# Shaping a minibinder against a Corynebacterium esterase/lipase

The target was an esterase/lipase from Corynebacterium: MFLHPEAQFYLDSLPALSPQEELTFGKDIPQPAAEQSHLAKDQLIAGVPVRIYSPRTLPENELLPALIYFHGGGWSGGNPAMIDGLVRSLVSDLDIIAISVDYRLAPEHPFPAAFEDSLAVCRTVLSGETDLALDPTRVAVAGDSAGGNLAAVMAQQLKSHSPTFAHQVLVYPVSNLTDTNSPSYQKFGEGYYLTAAAMQRYIDQYAGTHDLADPRLSPAFASDLSGLAPATFVLAECDVLAHEGRAYAQALLGAGNSVTLAEFMGQLHAFLNLGTLSTDARAARRFIRAQLEAALISEESYKA

The starting minibinder had this sequence: GPSITIKKLPDGLFEVIPRGADEESIKKARKDLDKAYKDGKVDEEEYRFLREVLNMIRRHLMGKGTIRIIVHPKGIISQ

Predicted structure:
Amino acid sequence: MFLHPEAQFYLDSLPALSPQEELTFGKDIPQPAAEQSHLAKDQLIAGVPVRIYSPRTLPENELLPALIYFHGGGWSGGNPAMIDGLVRSLVSDLDIIAISVDYRLAPEHPFPAAFEDSLAVCRTVLSGETDLALDPTRVAVAGDSAGGNLAAVMAQQLKSHSPTFAHQVLVYPVSNLTDTNSPSYQKFGEGYYLTAAAMQRYIDQYAGTHDLADPRLSPAFASDLSGLAPATFVLAECDVLAHEGRAYAQALLGAGNSVTLAEFMGQLHAFLNLGTLSTDARAARRFIRAQLEAALISEESYKA
Amino acid sequence: GPSITIKKLPDGLFEVIPRGADEESIKKARKDLDKAYKDGKVDEEEYRFLREVLNMIRRHLMGKGTIRIIVHPKGIISQ
């Protein structure tokens, strides 16, 4: 097992950083406004705060595909502003509206608050009940870490909605809250950024006394995994969640779903958020963008 | 050094692993895939699909990292 040199550098740097420096270290620097392909606007969808990213040069009278994005942070931290650069990179120069959801956080608002907020936004978008010029038949759902958990849960909860999601993007998602002793927890539970102890605290704060095998918390326990949106997984090898990410992808495949999985060897949990520090973060973002383009824009390769 | 390996897995899946992919490793992987097609080790649909996977790597995943990609050529598995 070898850490990527950039991942090792990040880990080696953490002891010298203040908590405030840690929030920005290695993360995207805001692009100058003239270089941004999308304009951001904060508003409500179904009473839930969201940040809307709309292409700067929109064709009039066109309905666009949409990406609904759920940020990470253990269901207890994070917000759209903290992942602004990440979301912009996923739709950069594409005619896709991005909707970054500012869902209620634990412990102030434990489960089911974030689930209900996520469901309300997703259902409203898929029903065409927004004031946005979007095409509800071309909607993807995505998220990282705890946000990947919400994305996977939404894909399950709304699989019978007409229309449903055209794609799901699950970035090192949490899929099984019942098991903090899997092989990757044992191997990476300490010294690899996201610790087993931190995961247990996040689970306790979010789920409280709820049944952790409830599919709304642990999508791995759904009784019927068939008929889900085509899935793209982005995993980090050196991550307590790596085992359950692979297992969920395998379970989706076994149930007949389309799955593409990219595992970044030697990378840490949350590496996608290190866009200025990590070569692999930039590559993963380009990969996700390509998957979204293929799923939502529906252009065939030019035929010679 | 830079490489791309392609391995057929059970159930019609493919494992594609770029390791610091560069132009030379893309060219070699394309040549190896062409040979596999000529030798009957992959069918025409698999061949065209894996060429598109190599194109995607060239456009978006070139670099120093190692990435393990698991894909299914048709995107849908019959039940």

All structures and binding effects described here were computed, and it would take experiments to confirm them.

## The second helix and the C-terminal loop

The first design carried H60W and was predicted to impair binding relative to the start, which remained the reference (the best design so far). In the binder's second helix, H60 had rested against target R286 and A290, with a backbone hydrogen bond to R286. The tryptophan variant could not be placed reliably on the target, perhaps because the larger ring did not fit against that target helix.

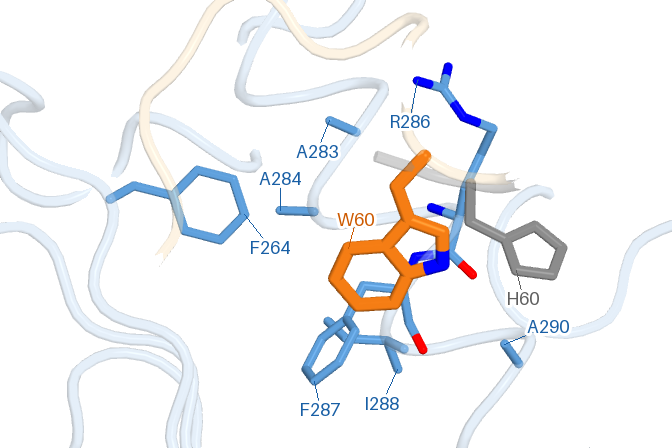
H60W laid onto the earlier pose near target R286, F287 and A290, with the old side chain gray, the new one orange and target residues blue. These views use one predicted model apiece and draw its polar contacts as dashes; the discussion ignores those that don't recur across predictions.

I77A, in the binder's C-terminal loop, was predicted to be deleterious. I77 had only grazed target G256, yet with alanine no dependable binding arrangement emerged. So slight a contact did not explain the result.

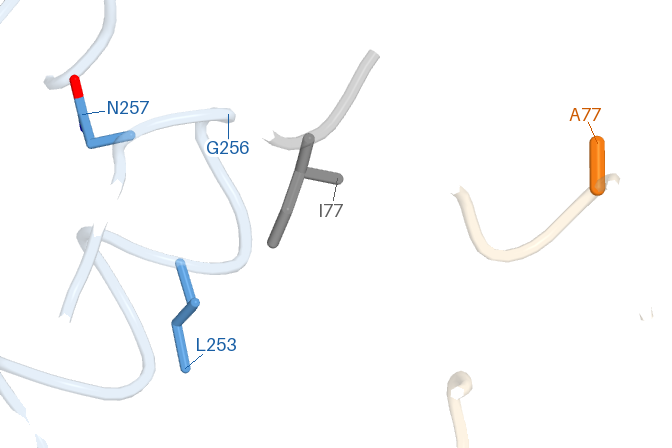
I77A laid onto the earlier pose near target L253, G256 and N257.

In the same loop, G75S was predicted to improve binding greatly. Glycine had just brushed target S258, whereas serine hydrogen-bonded to the backbone of target V259. Next door, binder I76 gained packing against target H167 and P230 and a backbone hydrogen bond to T260. Serine is less flexible than glycine and offers a hydroxyl, so it may have helped anchor the loop beside the target strand. This design became the reference.

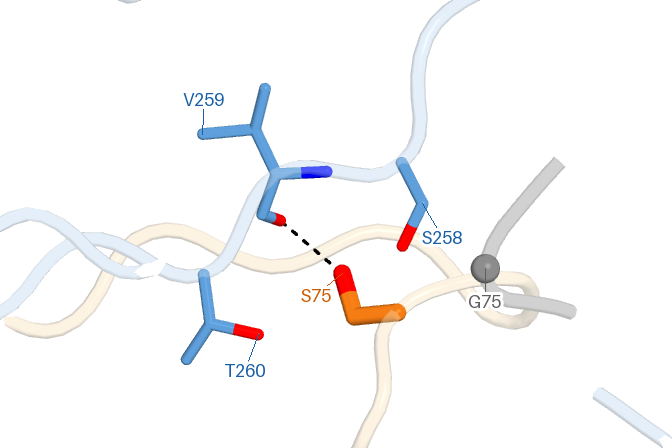
G75S beside target S258, V259 and T260.

## The pairing strand and the tail beyond it

I67G was predicted to impair binding severely. I67 sat in the binder's third strand, which paired with a target strand, and its side chain lay against target A262 and F264. With glycine, the binder had no well-defined position. The edit probably both removed hydrophobic packing and loosened the strand, since isoleucine favors an extended backbone much more than glycine does.

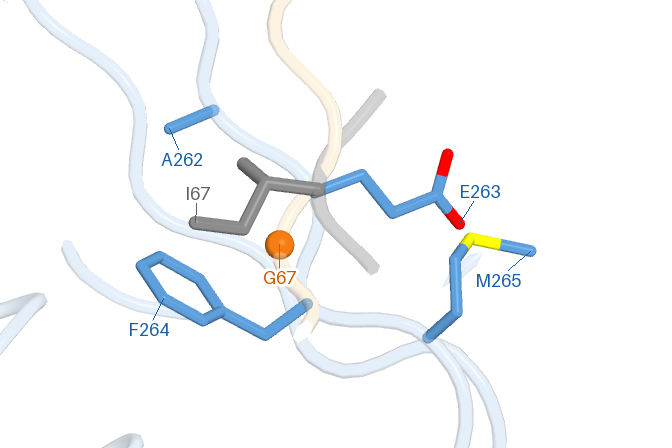
I67G beside target A262, E263, F264 and M265.

Back in the C-terminal loop, I77V was predicted to be strongly deleterious. In the reference, I77 lightly touched target T260, Q291 and A294, but valine lay against target Y302 instead. The switch suggested a different placement of the tail, although the contacts did not explain why losing one carbon cost so much.

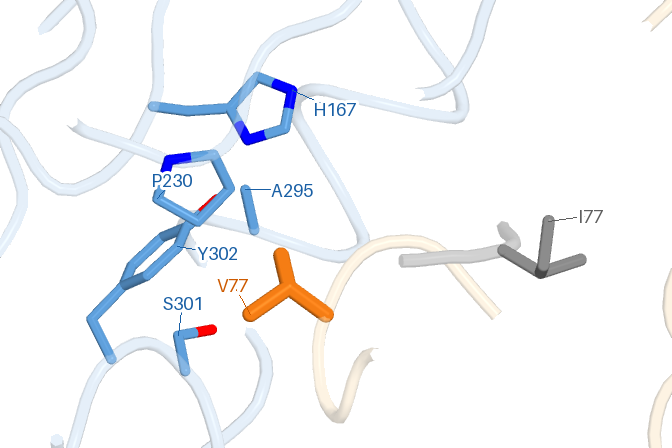
I77V, with the old binder laid onto the new pose, near target H167, P230, A295 and Y302.

The design with I70E was predicted to impair binding sharply. Binder I70 had held target L261 in two ways, through a hydrogen bond between their backbones and through side-chain packing. Glutamate gave no trustworthy model of the complex. Its backbone could in principle make the same bond, so the likelier problem was placing a charge against a hydrophobic leucine.

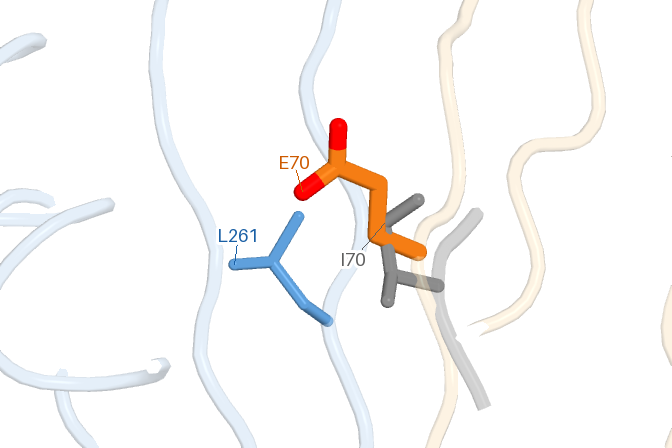
I70E beside target L261.

R68Y, on the same strand, was predicted to be highly deleterious. Binder R68 had made both a backbone-to-backbone hydrogen bond and a salt bridge with target E263, while lying near the like charge of target R246. With tyrosine, the binder's placement became uncertain. A rigid aromatic ring may have suited this charged patch less well than a long, flexible side chain. The reference still carried only G75S.

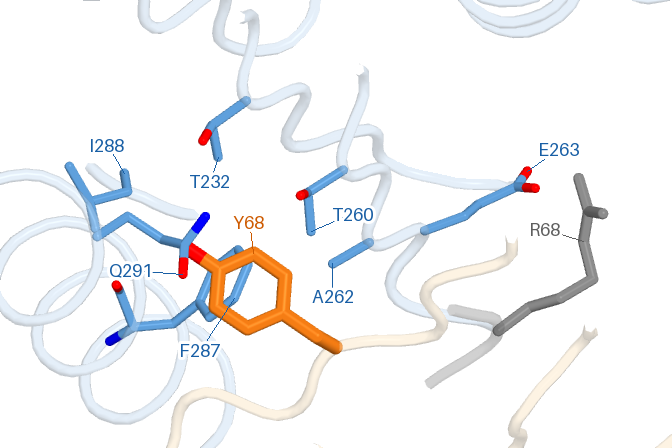
R68Y laid onto the earlier pose near target T260, A262, E263 and F287.

## The second helix and its connecting loop

E52R was predicted to improve binding, and it joined G75S in the reference. In the binder's second helix, E52 had had no consistent partner, whereas arginine packed against target Y302. Meanwhile, binder S78 lost its packing on target Q291. Arginine's flat, positive head group often sits well against aromatic rings, which may have contributed to the gain.

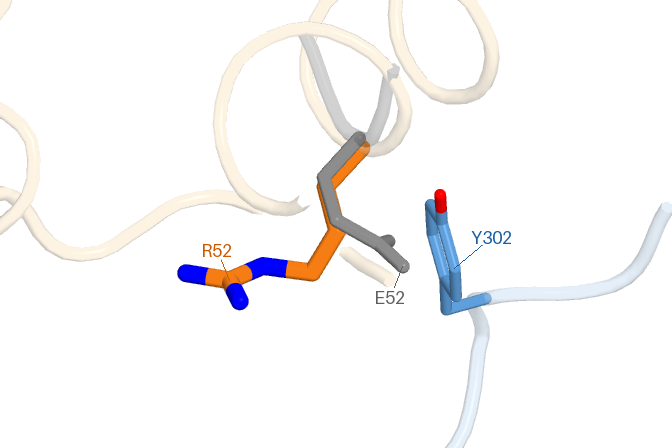
E52R beside target Y302.

K64A, in the loop between that helix and the pairing strand, was predicted to be beneficial. Lysine had made no lasting contact, and alanine only skimmed target T279, D280 and A283. Elsewhere, binder G65 gained a backbone hydrogen bond to target D280 and binder I76 gained packing on target A294, while binder L61 lost its packing on target F287. The smaller side chain may have let the loop settle closer to the target. This edit was also carried forward.

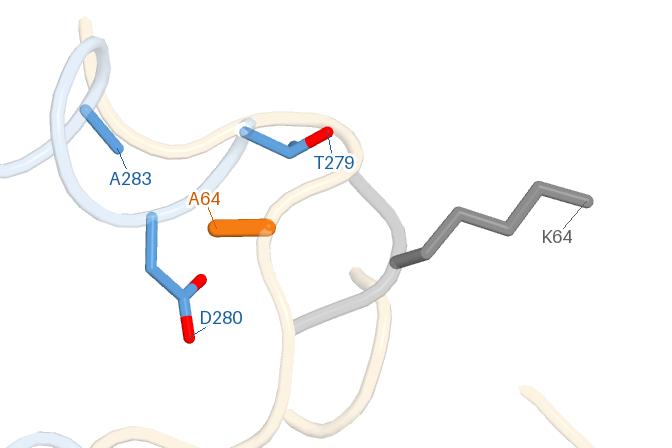
K64A near target T279, D280 and A283.

## The paired strands and their surroundings

S75N was predicted to be neutral and was not kept. Like serine, asparagine hydrogen-bonded to the backbone of target V259, and it added bonds to target S258 and T260. However, binder V71 lost its packing on T260, and binder I76 lost both its packing on target H167 and its backbone bond to T260. The gains and losses plausibly cancelled.

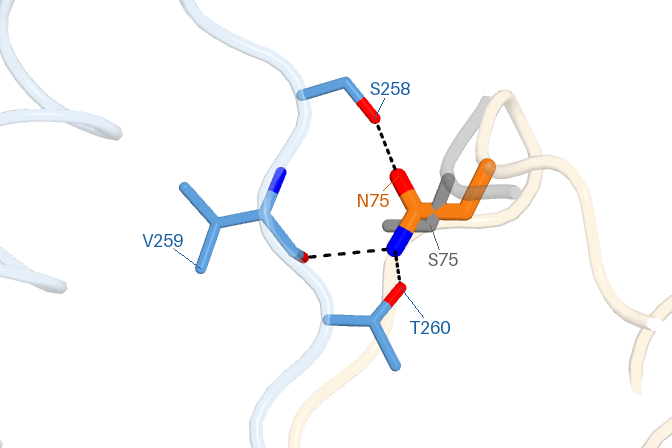
S75N beside target S258, V259 and T260.

With R68K, binding was predicted to stay about the same, so the reference retained arginine. Lysine preserved the backbone hydrogen bond with target E263 but lost both the salt bridge and the close approach to target R246. Either the salt bridge mattered little, or reduced repulsion offset its loss. Taken with R68Y, this suggested that a flexible, basic side chain suited the position.

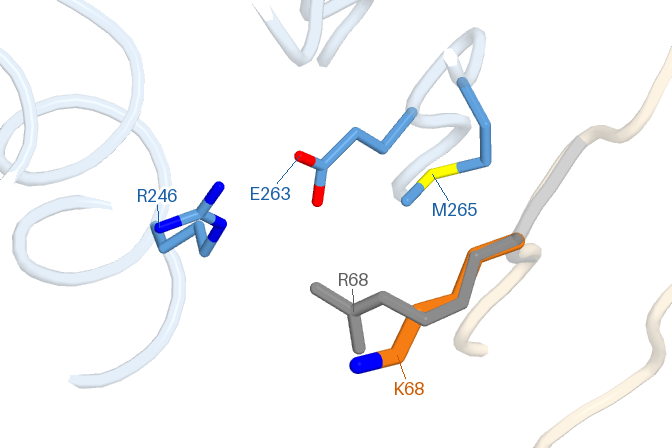
R68K near target R246, E263 and M265.

I67R was predicted to impair binding greatly. Arginine kept contact with target F264 and formed a salt bridge with target D280, while binder L61 gained packing on target F264 and F287. But isoleucine's packing on target A262 disappeared, as did the bond from binder G65 to D280. As with glycine, the result pointed to a need for a compact hydrophobic side chain, which a new salt bridge apparently could not replace.

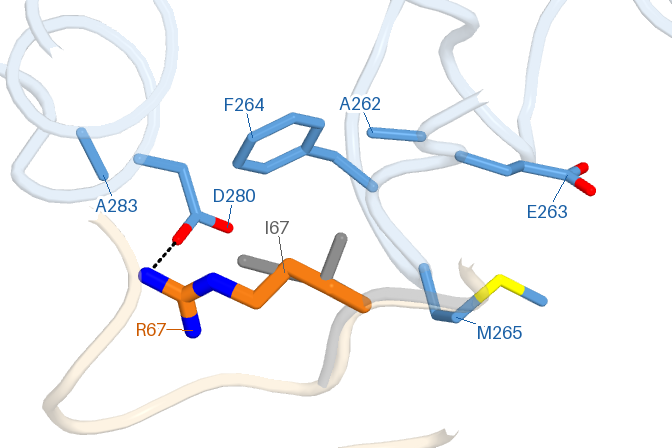
I67R near target A262, F264, D280 and A283.

I77V, made this time on the reference that included E52R and K64A, was predicted to be neutral and was not adopted. Valine kept isoleucine's faint contacts with target T260 and Q291 but not A294, and binder I76 also lost its packing on A294. Valine did not move onto target Y302 as it had before, so the edit's effect seemed to depend on the surrounding design and its modelled pose.

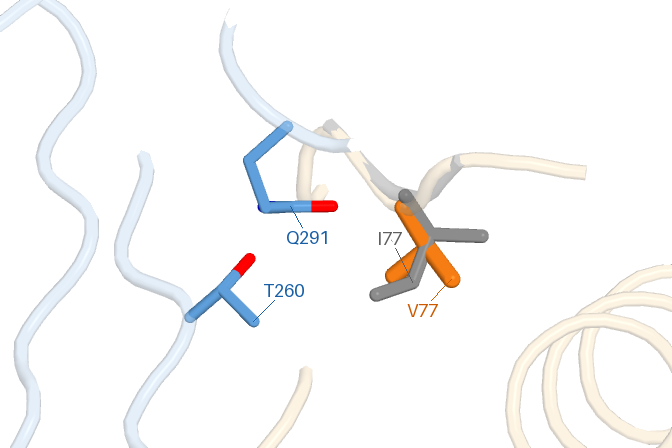
I77V near target T260 and Q291.

H72M, just past the pairing strand, was predicted to leave binding essentially unchanged. Histidine had hardly reached target V259, whereas methionine packed against target L253 and the binder shifted. In this pose, binder R52 gained a salt bridge with target E299 and packing on Y302, and binder N55 hydrogen-bonded to the Y302 backbone. In exchange, binder H60, V71 and S75 lost their respective contacts with target A290, T260 and V259. The trade appeared even, and the reference stood.

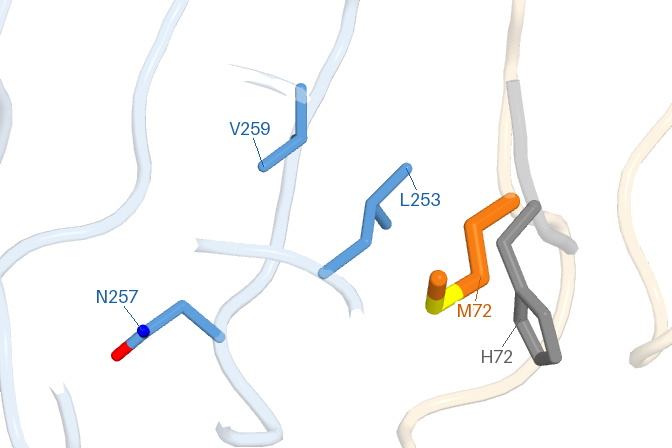
H72M near target L253, N257 and V259.

E45N, in the binder's second helix, was predicted to be neutral and was left out. Neither glutamate nor asparagine made a persistent contact with the target, as expected for a position away from the interface.

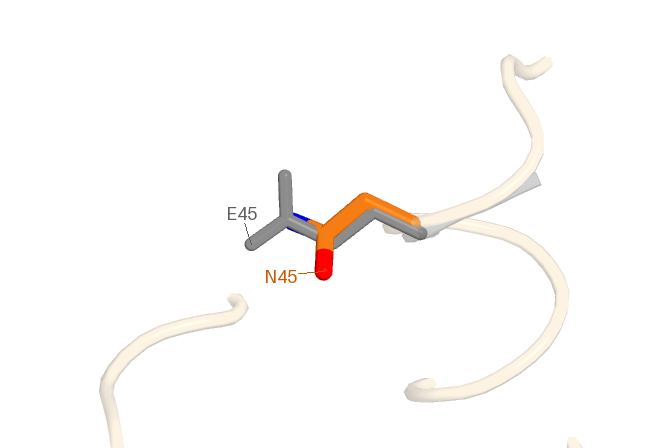
E45N, with no target residue close enough to be drawn.

## The whole interface

The best design combined E52R, K64A and G75S, which together were predicted to improve binding greatly over the start, with a confidently modelled interface. Its sequence was: GPSITIKKLPDGLFEVIPRGADEESIKKARKDLDKAYKDGKVDEEEYRFLRRVLNMIRRHLMGAGTIRIIVHPKSIISQ

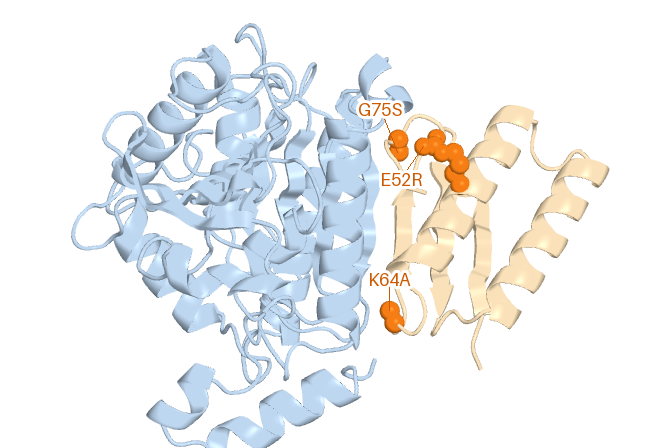
The final complex, with the target pale blue, the binder pale orange and the side chains that differ from the start as orange spheres.

The predictions favored a binder that paired with the target's strand, with backbone hydrogen bonds from binder T66, R68 and I70 to target M265, E263 and L261. Isoleucine was preferred at binder positions 67 and 70, covering target A262, F264 and L261, and either arginine or lysine served at 68. Alongside the strand, binder M56, H60 and L61 lay against the target helix bearing A283, R286, F287 and A290.

In the binder's loops, the predictions favored alanine over lysine at 64 and a small hydrogen-bonding residue, serine or asparagine, at 75, with hydrophobic I76 against target H167, P230 and A294. Arginine was preferred to glutamate at binder position 52, although its contact with target Y302 was not a steady feature of the final model.

The binder residues to avoid, by these predictions, were glycine or arginine at 67, glutamate at 70, tryptophan at 60 and tyrosine at 68. Shortening I77 was neutral at best, despite how lightly it touched the target.